The target is a nucleotidyltransferase domain-containing protein from a Planctomycetota bacterium.

Target sequence: MVSLDRLPDLLHRELASAFPNRRLLGAWLYGSHATGRARADSDVDVAILFDGPLDPVTLFDTGCRLAAELGVPVDLVDLRRAGGLLRVEATQRGRALVPPTVEADYFITHAVADHAAFAGNRRAATAAMQEKFSAR

Starting nanobody, numbered sequentially along the chain: QVQLVESGGGLVQAGGSLRLSCAASGYTVGNYPNGWYRQAPGKERELVAGIKRRDGTTYYADSVKGRFTISRDNAKNTVYLQMNSLKPEDTAVYYCAAYIVRSGSKRYWGQGTQVTVSS

Backbone model:
């Protein structure tokens, strides 16, 4: 099993170097490494939230540098570019890698609410279908 | 042992196109991230295009977006960089790179191929 004890400090240093004009709001370990189901070649999946959009090629290169330092593959994802399921998965089922910020809590609240609205819309569609089949 | 061998560089007039190839051996290109870097004289090596191992998502520096396309062919174990609408500022040595993350994790580089764009 690869040790991720160095990940928070390495991540903070590498992100600060890569995005010196952006403020880090949150970071989460998610996926198999967060749930304890990782294999030797599993990606270390990290979701990142900054105060603005990140240059994608710079984020890709940062992930590659982290992978070299950790000895495992690393996949960095910008939550501002991610879909709703990933936003909820990373923030609700993942592990925080940096101290929480108020802005991250705000982002999470909106991500959870948007996901709940999507789930509610599916329930409404299912109920309408069930009523149709029940009608004579 | 991991080897990366670039080819396809040369002299081209502005507005022209080149396709760079990076023949890989010692690993499977789809299993690890790959990138194309360039280095102009007196400047640091910079990443211009990258491709993820997992789903093959591609990334481009703003200076090449819309003009360059990274791709890979797993059957030939080769990574490509299609460069269109070339400009004199694209003149550089282009390097293929791979991050091979296993025991003794390393970033591997090819020897580089010169691209020169004349005005």
């Amino acid at each position: 099993m690869v040790s991720l004890d160095r990940l928070p400090d390495l991540l903070h240093r590498e992100l600060a170097s890569a995005f010196p004009n952006r403020r880090l709001l949150g970071a989460w370990l998610y996926g198999s490494h967060a749930t304890g189901r990782a294999r030797a070649d599993s990606d270390v999946d990290v979701a990142i939230l900054f105060d603005g959009p990140l240059d994608p090629v710079t984020l890709f290169d940062t992930g590659c540098r982290l992978a070299a330092e950790l000895g495992v593959p690393v996949d960095l994802v910008d939550l501002r570019r991610a879909g709703g399921l990933l936003r909820v998965e990373a923030t609700q089922r993942g592990r925080a890698l940096v101290p929480p910020t108020v802005e991250a809590d705000y982002f999470i609240t909106h991500a959870v609410a948007d996901h709940a609205a999507f789930a509610g819309n599916r329930r409404a569609a299912t109920a309408a279908m069930q009523e149709k089949f029940s009608a004579r | 042992q991991v080897q990366l061998v670039e080819s396809g560089g040369g002299l081209v007039q502005a507005g022209g196109s080149l396709r760079l190839s990076c023949a890989a051996s010692g690993y499977t290109v789809g299993n690890y991230p790959n990138g194309w870097y360039r280095q102009a004289p007196g400047k640091e090596r910079e990443l211009v295009a990258g491709i993820k191992r997992r789903d093959g998502t591609t990334y481009y520096a703003d200076s090449v977006k819309g003009r360059f396309t990274i791709s890979r062919d797993n059957a030939k174990n080769t990574v490509y960089l299609q460069m269109n609408s070339l400009k004199p500022e694209d003149t550089a040595v282009y390097y293929c790179a791979a991050y091979i993350v296993r025991s003794g994790s390393k970033r591997y580089w090819g020897q580089g191929t010169q691209v020169t764009v004349s005005s």

All structures and binding effects described here are model predictions, and experiments might show otherwise.

The first variant swaps Y to I at position 99, in CDR3, and is a poorer predicted binder than the starting design. The binder's Y99 lies against the helical target residue C64, whereas with isoleucine the complex cannot be modelled with confidence. The smaller side chain may give too little support in this setting. The starting design remains the template on which swaps are made.

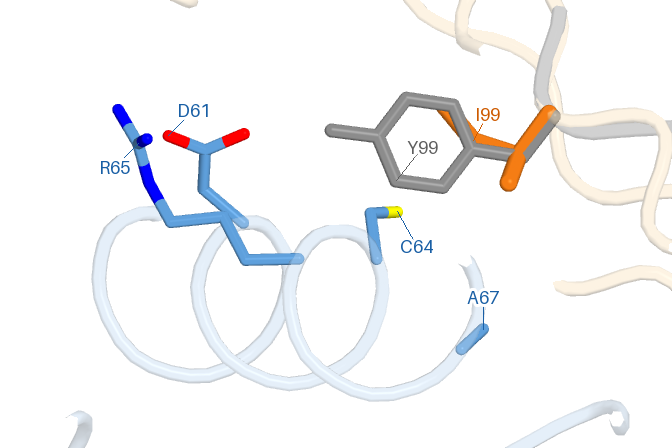
Y to I at position 99 near target D61, C64, R65 and A67, with the old side chain gray, the new one orange and target residues blue. Here and below, any dashes link polar atoms that lie close in one sampled model; the text goes by what most predictions agree on, which may be fewer bonds.

The next variant combines P to N at position 33 in CDR1 with V to T at position 101 and K to G at position 106, both in CDR3. Predicted affinity is higher. The binder's N33 meets target F60 and C64, as the proline did. Its T101 keeps the valine's contacts with target V72 and P73 but exchanges G71 for A67. The lysine had no stable partner, while the glycine grazes target A68. No single swap can be credited from this comparison, and all three enter the template.

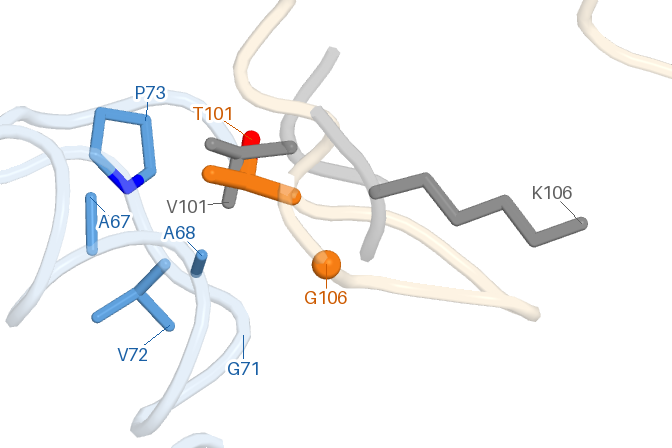
V to T at position 101 and K to G at position 106, with target A67, A68, G71, V72 and P73.

Swapping I to M at position 100, in CDR3, is predicted to weaken binding. Both side chains only brush target A68. Elsewhere, the binder's R54 gains salt bridges to target D45 and D75, so the contacts do not explain the decline. The template keeps I100.

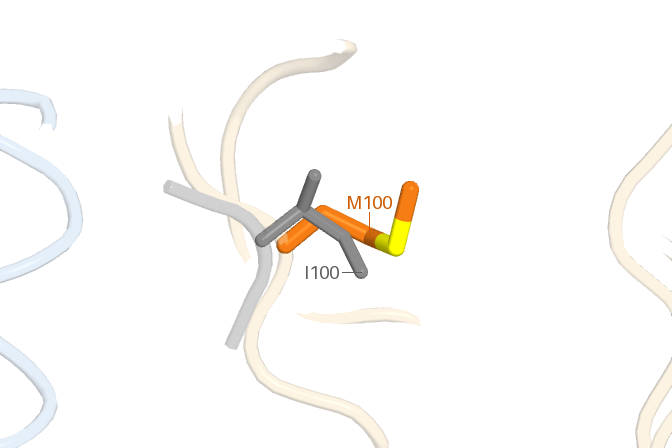
I to M at position 100, with no target residue near enough to be drawn.

Y to I at position 99, now made on the template carrying N33, T101 and G106, is favored by the calculation. The tyrosine here touches target C64 and donates or accepts a hydrogen bond at target D61. Isoleucine gives up that bond but reaches target A67 and A68 as well as C64. In the binder's CDR2, K52 gains contact with target F60, and R54 forms salt bridges to target D45 and D75.

A compact hydrophobic side chain plausibly suits these small helical residues. Since the same swap was unfavorable in the starting design, however, its benefit appears to depend on one or more of the intervening changes. I99 joins the template.

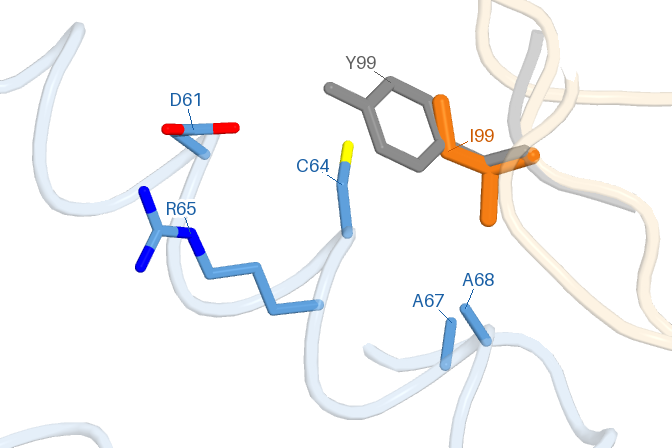
Y to I at position 99, with target D61, C64, R65, A67 and A68.

With S to P at position 105, in CDR3, predicted affinity is lower. Serine lightly touches target A68 and G71, and proline retains only the A68 contact. Because so little contact is at stake, the cost may instead come from proline's restriction of the loop backbone. Serine is retained.

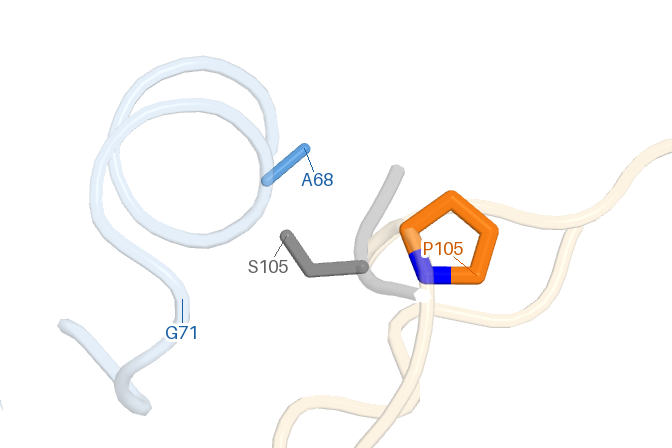
S to P at position 105, with target A68 and G71.

R to V at position 107, in CDR3, is predicted to be severely damaging. The binder's arginine forms a salt bridge with target D61, although it also lies near the like-charged target R65. The valine variant has no reliable modelled placement. A short, uncharged side chain cannot replace the salt bridge, which suggests that this attraction outweighs any repulsion from R65. The template keeps R107.

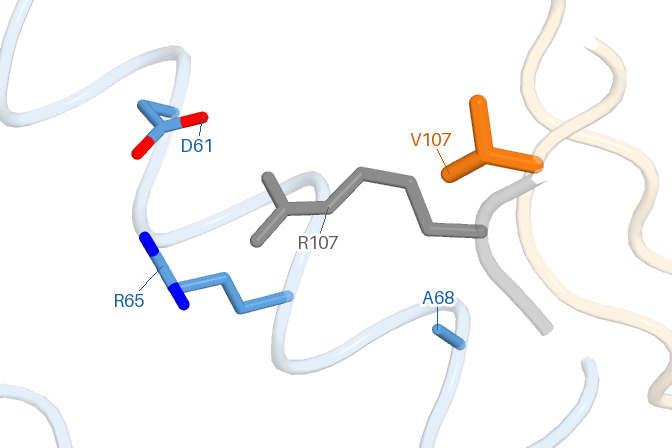
R to V at position 107, with target D61, R65 and A68.

G to E at position 50, in CDR2, gives a far poorer predicted binder. The glycine makes only glancing contact with target F60, and with glutamate no convincing complex is obtained. A residue with little contact can still matter because of the room it leaves: a side chain here may crowd the target's aromatic ring. The swap is discarded.

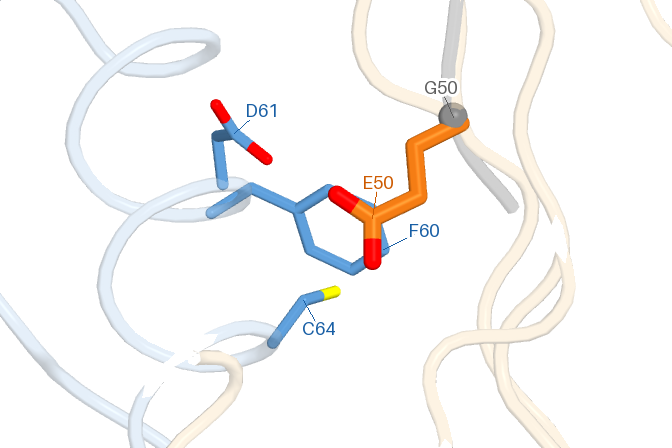
G to E at position 50, overlaid on the template's pose, with target F60, D61 and C64.

Three CDR2 swaps come together in the next variant: R to Q at position 53, R to Y at position 54 and Y to S at position 59. They are strongly disfavored by the calculation. In the template, R53 hydrogen-bonds to the backbone of target D41, pairs with target D43 and rests against target P73. The binder's R54 forms salt bridges with target D43, D45 and D75, and its Y59 covers target P56, V57 and F60.

The variant cannot be placed confidently on the target. It removes both positive charge facing an acidic patch and a ring covering a hydrophobic one, and these effects cannot be separated here. None of the swaps is kept.

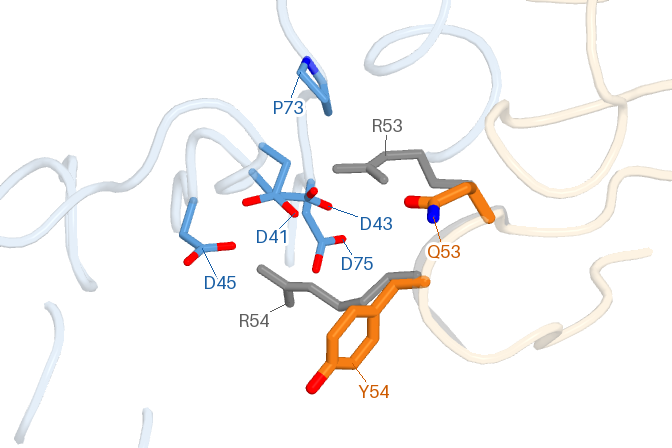
R to Q at position 53 and R to Y at position 54, overlaid on the template's pose, with target D41, D43, D45, P73 and D75.

Swapping G to K at position 106 restores the original residue and lowers predicted affinity. Either residue just grazes target A68. With lysine, the binder's S105 settles against target G71, while its K52 loses contact with target F60. This isolates one of the earlier combined swaps and supports glycine in the current template, perhaps because its backbone freedom helps CDR3 sit well. G106 stays.

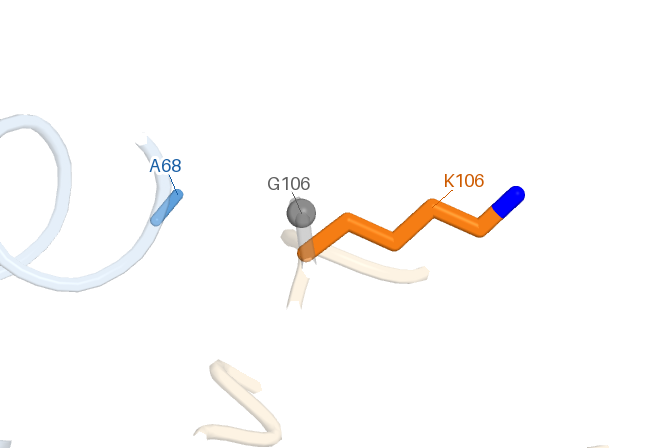
G to K at position 106, with target A68.

A variant with R to I at position 53, Y to Q at position 59 and G to F at position 106 is predicted to weaken binding greatly. Its position on the target is uncertain. Isoleucine cannot reproduce the arginine's polar bonds to target D41 and D43, and glutamine lacks the ring that lay over target P56, V57 and F60. Phenylalanine also adds bulk where glycine skimmed target A68. Any of these could contribute, and the template is unchanged.

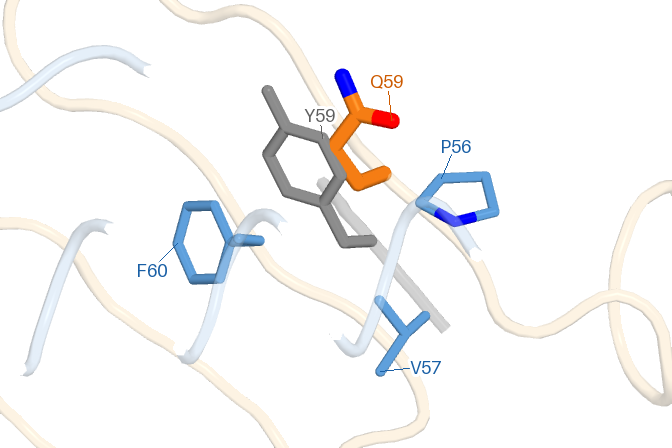
Y to Q at position 59, with target P56, V57 and F60.

Combining N to I at position 33, G to I at position 50 and R to Y at position 107 makes predicted affinity much lower. In the template, N33 meets target F60 and C64, G50 lies beside target F60, and R107 pairs with target D61. The variant yields no dependable binding geometry. Replacing G50 or R107 alone was already very costly, so the result says little about isoleucine at position 33. All three swaps are dropped.

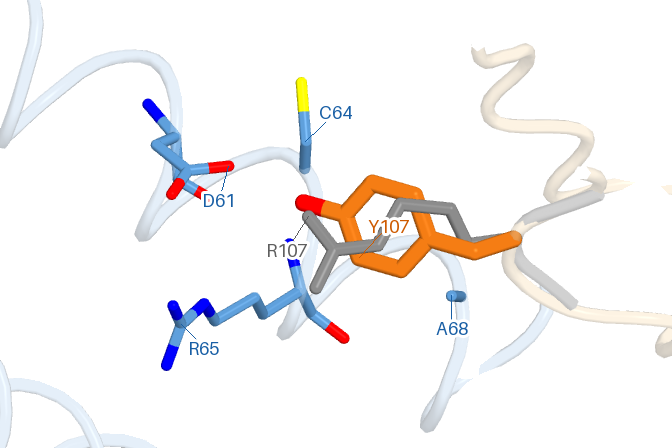
R to Y at position 107, overlaid on the template's pose, with target D61, C64, R65 and A68.

R to F at position 54, in CDR2, is predicted to be tolerated, with about the same outcome as the template. The arginine's salt bridges to target D43, D45 and D75 disappear, and phenylalanine finds no lasting partner. These bridges therefore seem to add little net benefit, possibly because exposed charges are already well solvated by water. This also points toward position 53 or 59 in the earlier triple CDR2 variant, although tyrosine at 54 was not tested alone. The template keeps R54.

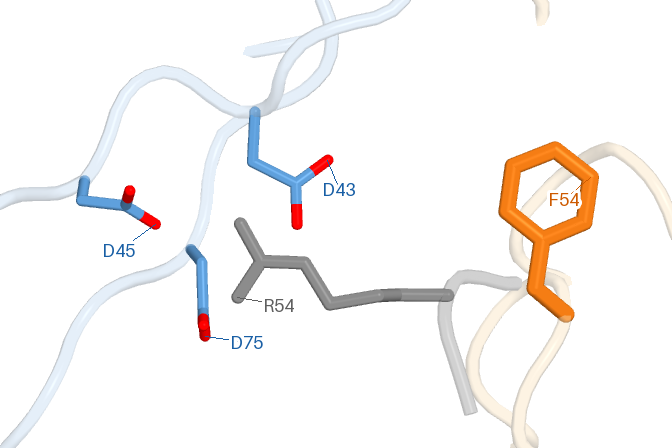
R to F at position 54, with target D43, D45 and D75.

The calculation disfavors T to Q at position 101, in CDR3. Both residues touch target A67, G71, V72 and P73, where a helix gives way to a loop, so the identity of the partners does not explain the difference. The longer, more flexible glutamine may fit this surface less well. Threonine is retained.

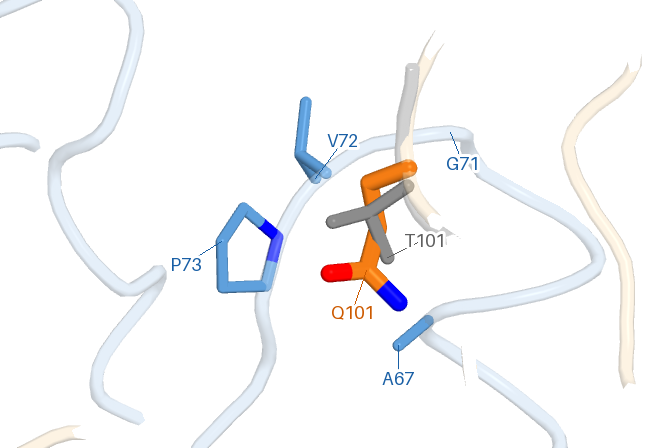
T to Q at position 101, with target A67, G71, V72 and P73.

G to Y at position 50 is predicted to weaken binding sharply. The glycine's light contact with target F60 gives way to a complex that cannot be modelled reliably. An aromatic residue thus fares as poorly as an acidic one, which implicates size more than charge and fits the isoleucine-containing variant as well. G50 remains.

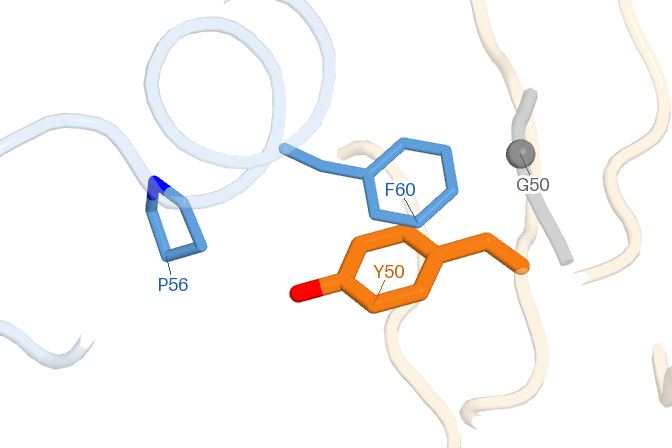
G to Y at position 50, with target P56 and F60.

G to E at position 30, in CDR1, is predicted to be advantageous. Neither residue makes persistent contact with the target. The visible change is at the binder's R54, which leaves target D43 and D45 and forms a salt bridge with target D41. Since R54 appeared dispensable, this shift is not a clear explanation, and the benefit may arise indirectly through loop shape or overall charge. E30 is carried into the template.

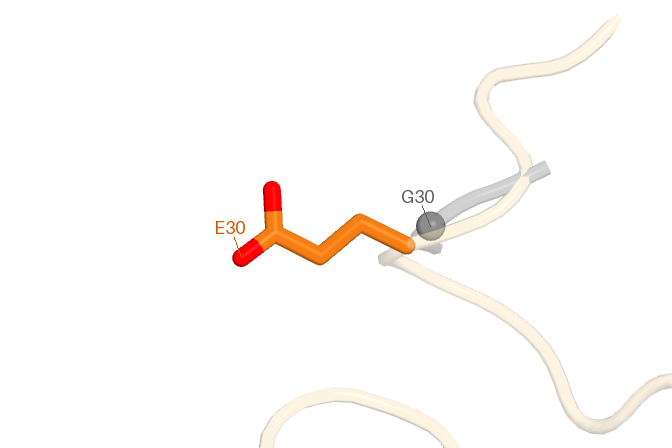
G to E at position 30, with no target residue near enough to be drawn.

Swapping T to I at position 101 produces a much poorer predicted binder. Isoleucine keeps the contacts with target A67, G71 and V72 but loses P73. Together with the glutamine result, this suggests that the site has little room for anything larger than threonine or the original valine, whether polar or hydrophobic. The template keeps T101.

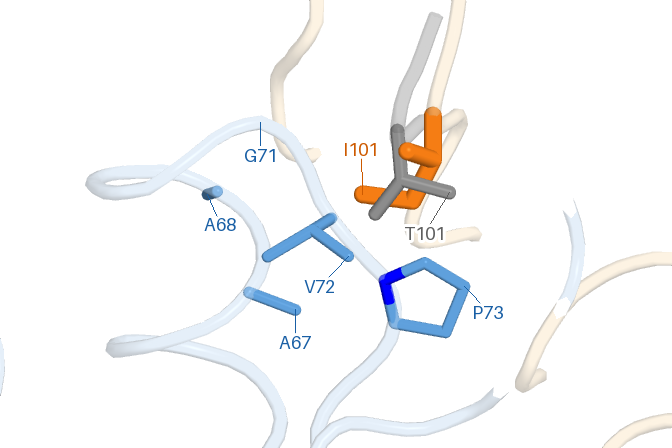
T to I at position 101, with target A67, A68, G71, V72 and P73.

With I to L at position 99, predicted affinity is lower. In this template the isoleucine rests against target C64 and A68, and leucine touches both and adds A67. Wider contact therefore does not ensure a better result. The two side chains are the same size, so the difference may lie in their branching and how it sets the shape of CDR3. I99 is retained.

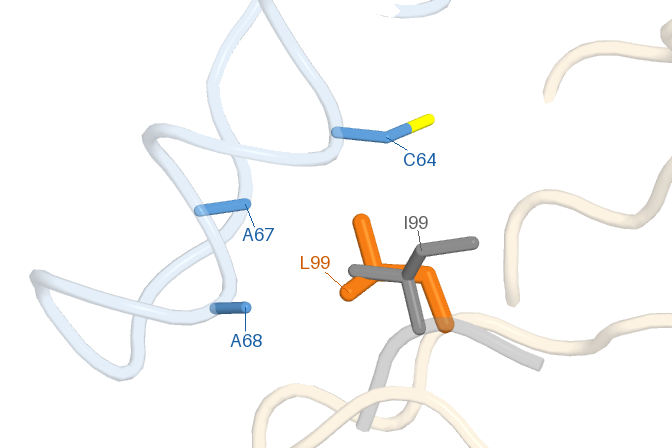
I to L at position 99, with target C64, A67 and A68.

The best design overall is the template carrying E30, N33, I99, T101 and G106. It is a far better predicted binder than the starting nanobody, and its interface is modelled with confidence.

Final sequence: QVQLVESGGGLVQAGGSLRLSCAASGYTVENYNNGWYRQAPGKERELVAGIKRRDGTTYYADSVKGRFTISRDNAKNTVYLQMNSLKPEDTAVYYCAAIITRSGSGRYWGQGTQVTVSS

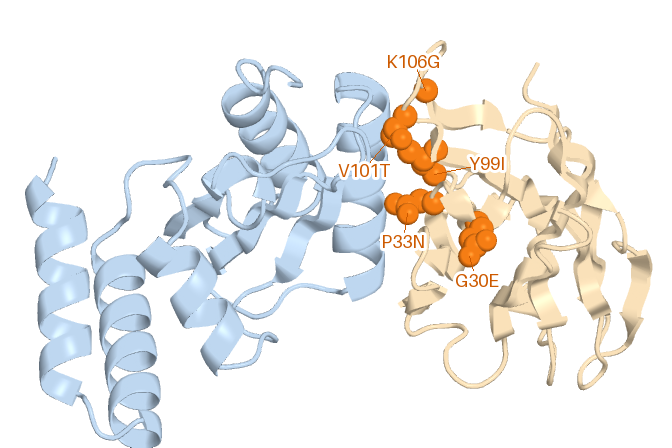
The whole final complex, with the target pale blue, the binder pale orange and side chains that differ from the start shown as orange spheres.

The predictions favor a binder that fits closely along the target's helical surface from P56 to A68. The binder's framework L47 and CDR2 Y59 supply hydrophobic and aromatic cover around target V57 and F60, while its N33 meets target F60 and C64. Position 50 appears to need glycine to leave room for that F60 ring. In CDR3, the preferred residues are isoleucine at 99 against target C64 and A68, provided the accompanying swaps are present, and a small threonine at 101 against target A67, G71, V72 and P73.

The target's acidic residues call for well-placed polar partners. The binder's R107 and Y37 engage target D61, its R53 engages target D41 and D43, and its K52 pairs with target D75. Of these, only R107 was tested alone, and R53, like Y59, was replaced only in combinations. The binder's R54 is replaceable despite its salt bridges, whereas E30 and G106 are favored with little or no direct contact.

The calculations argue against adding a side chain at binder position 50, enlarging position 101, removing the positive charge at 107, or replacing R53 and Y59 together. Smaller predicted penalties attend leucine at 99, methionine at 100, proline at 105 and lysine at 106.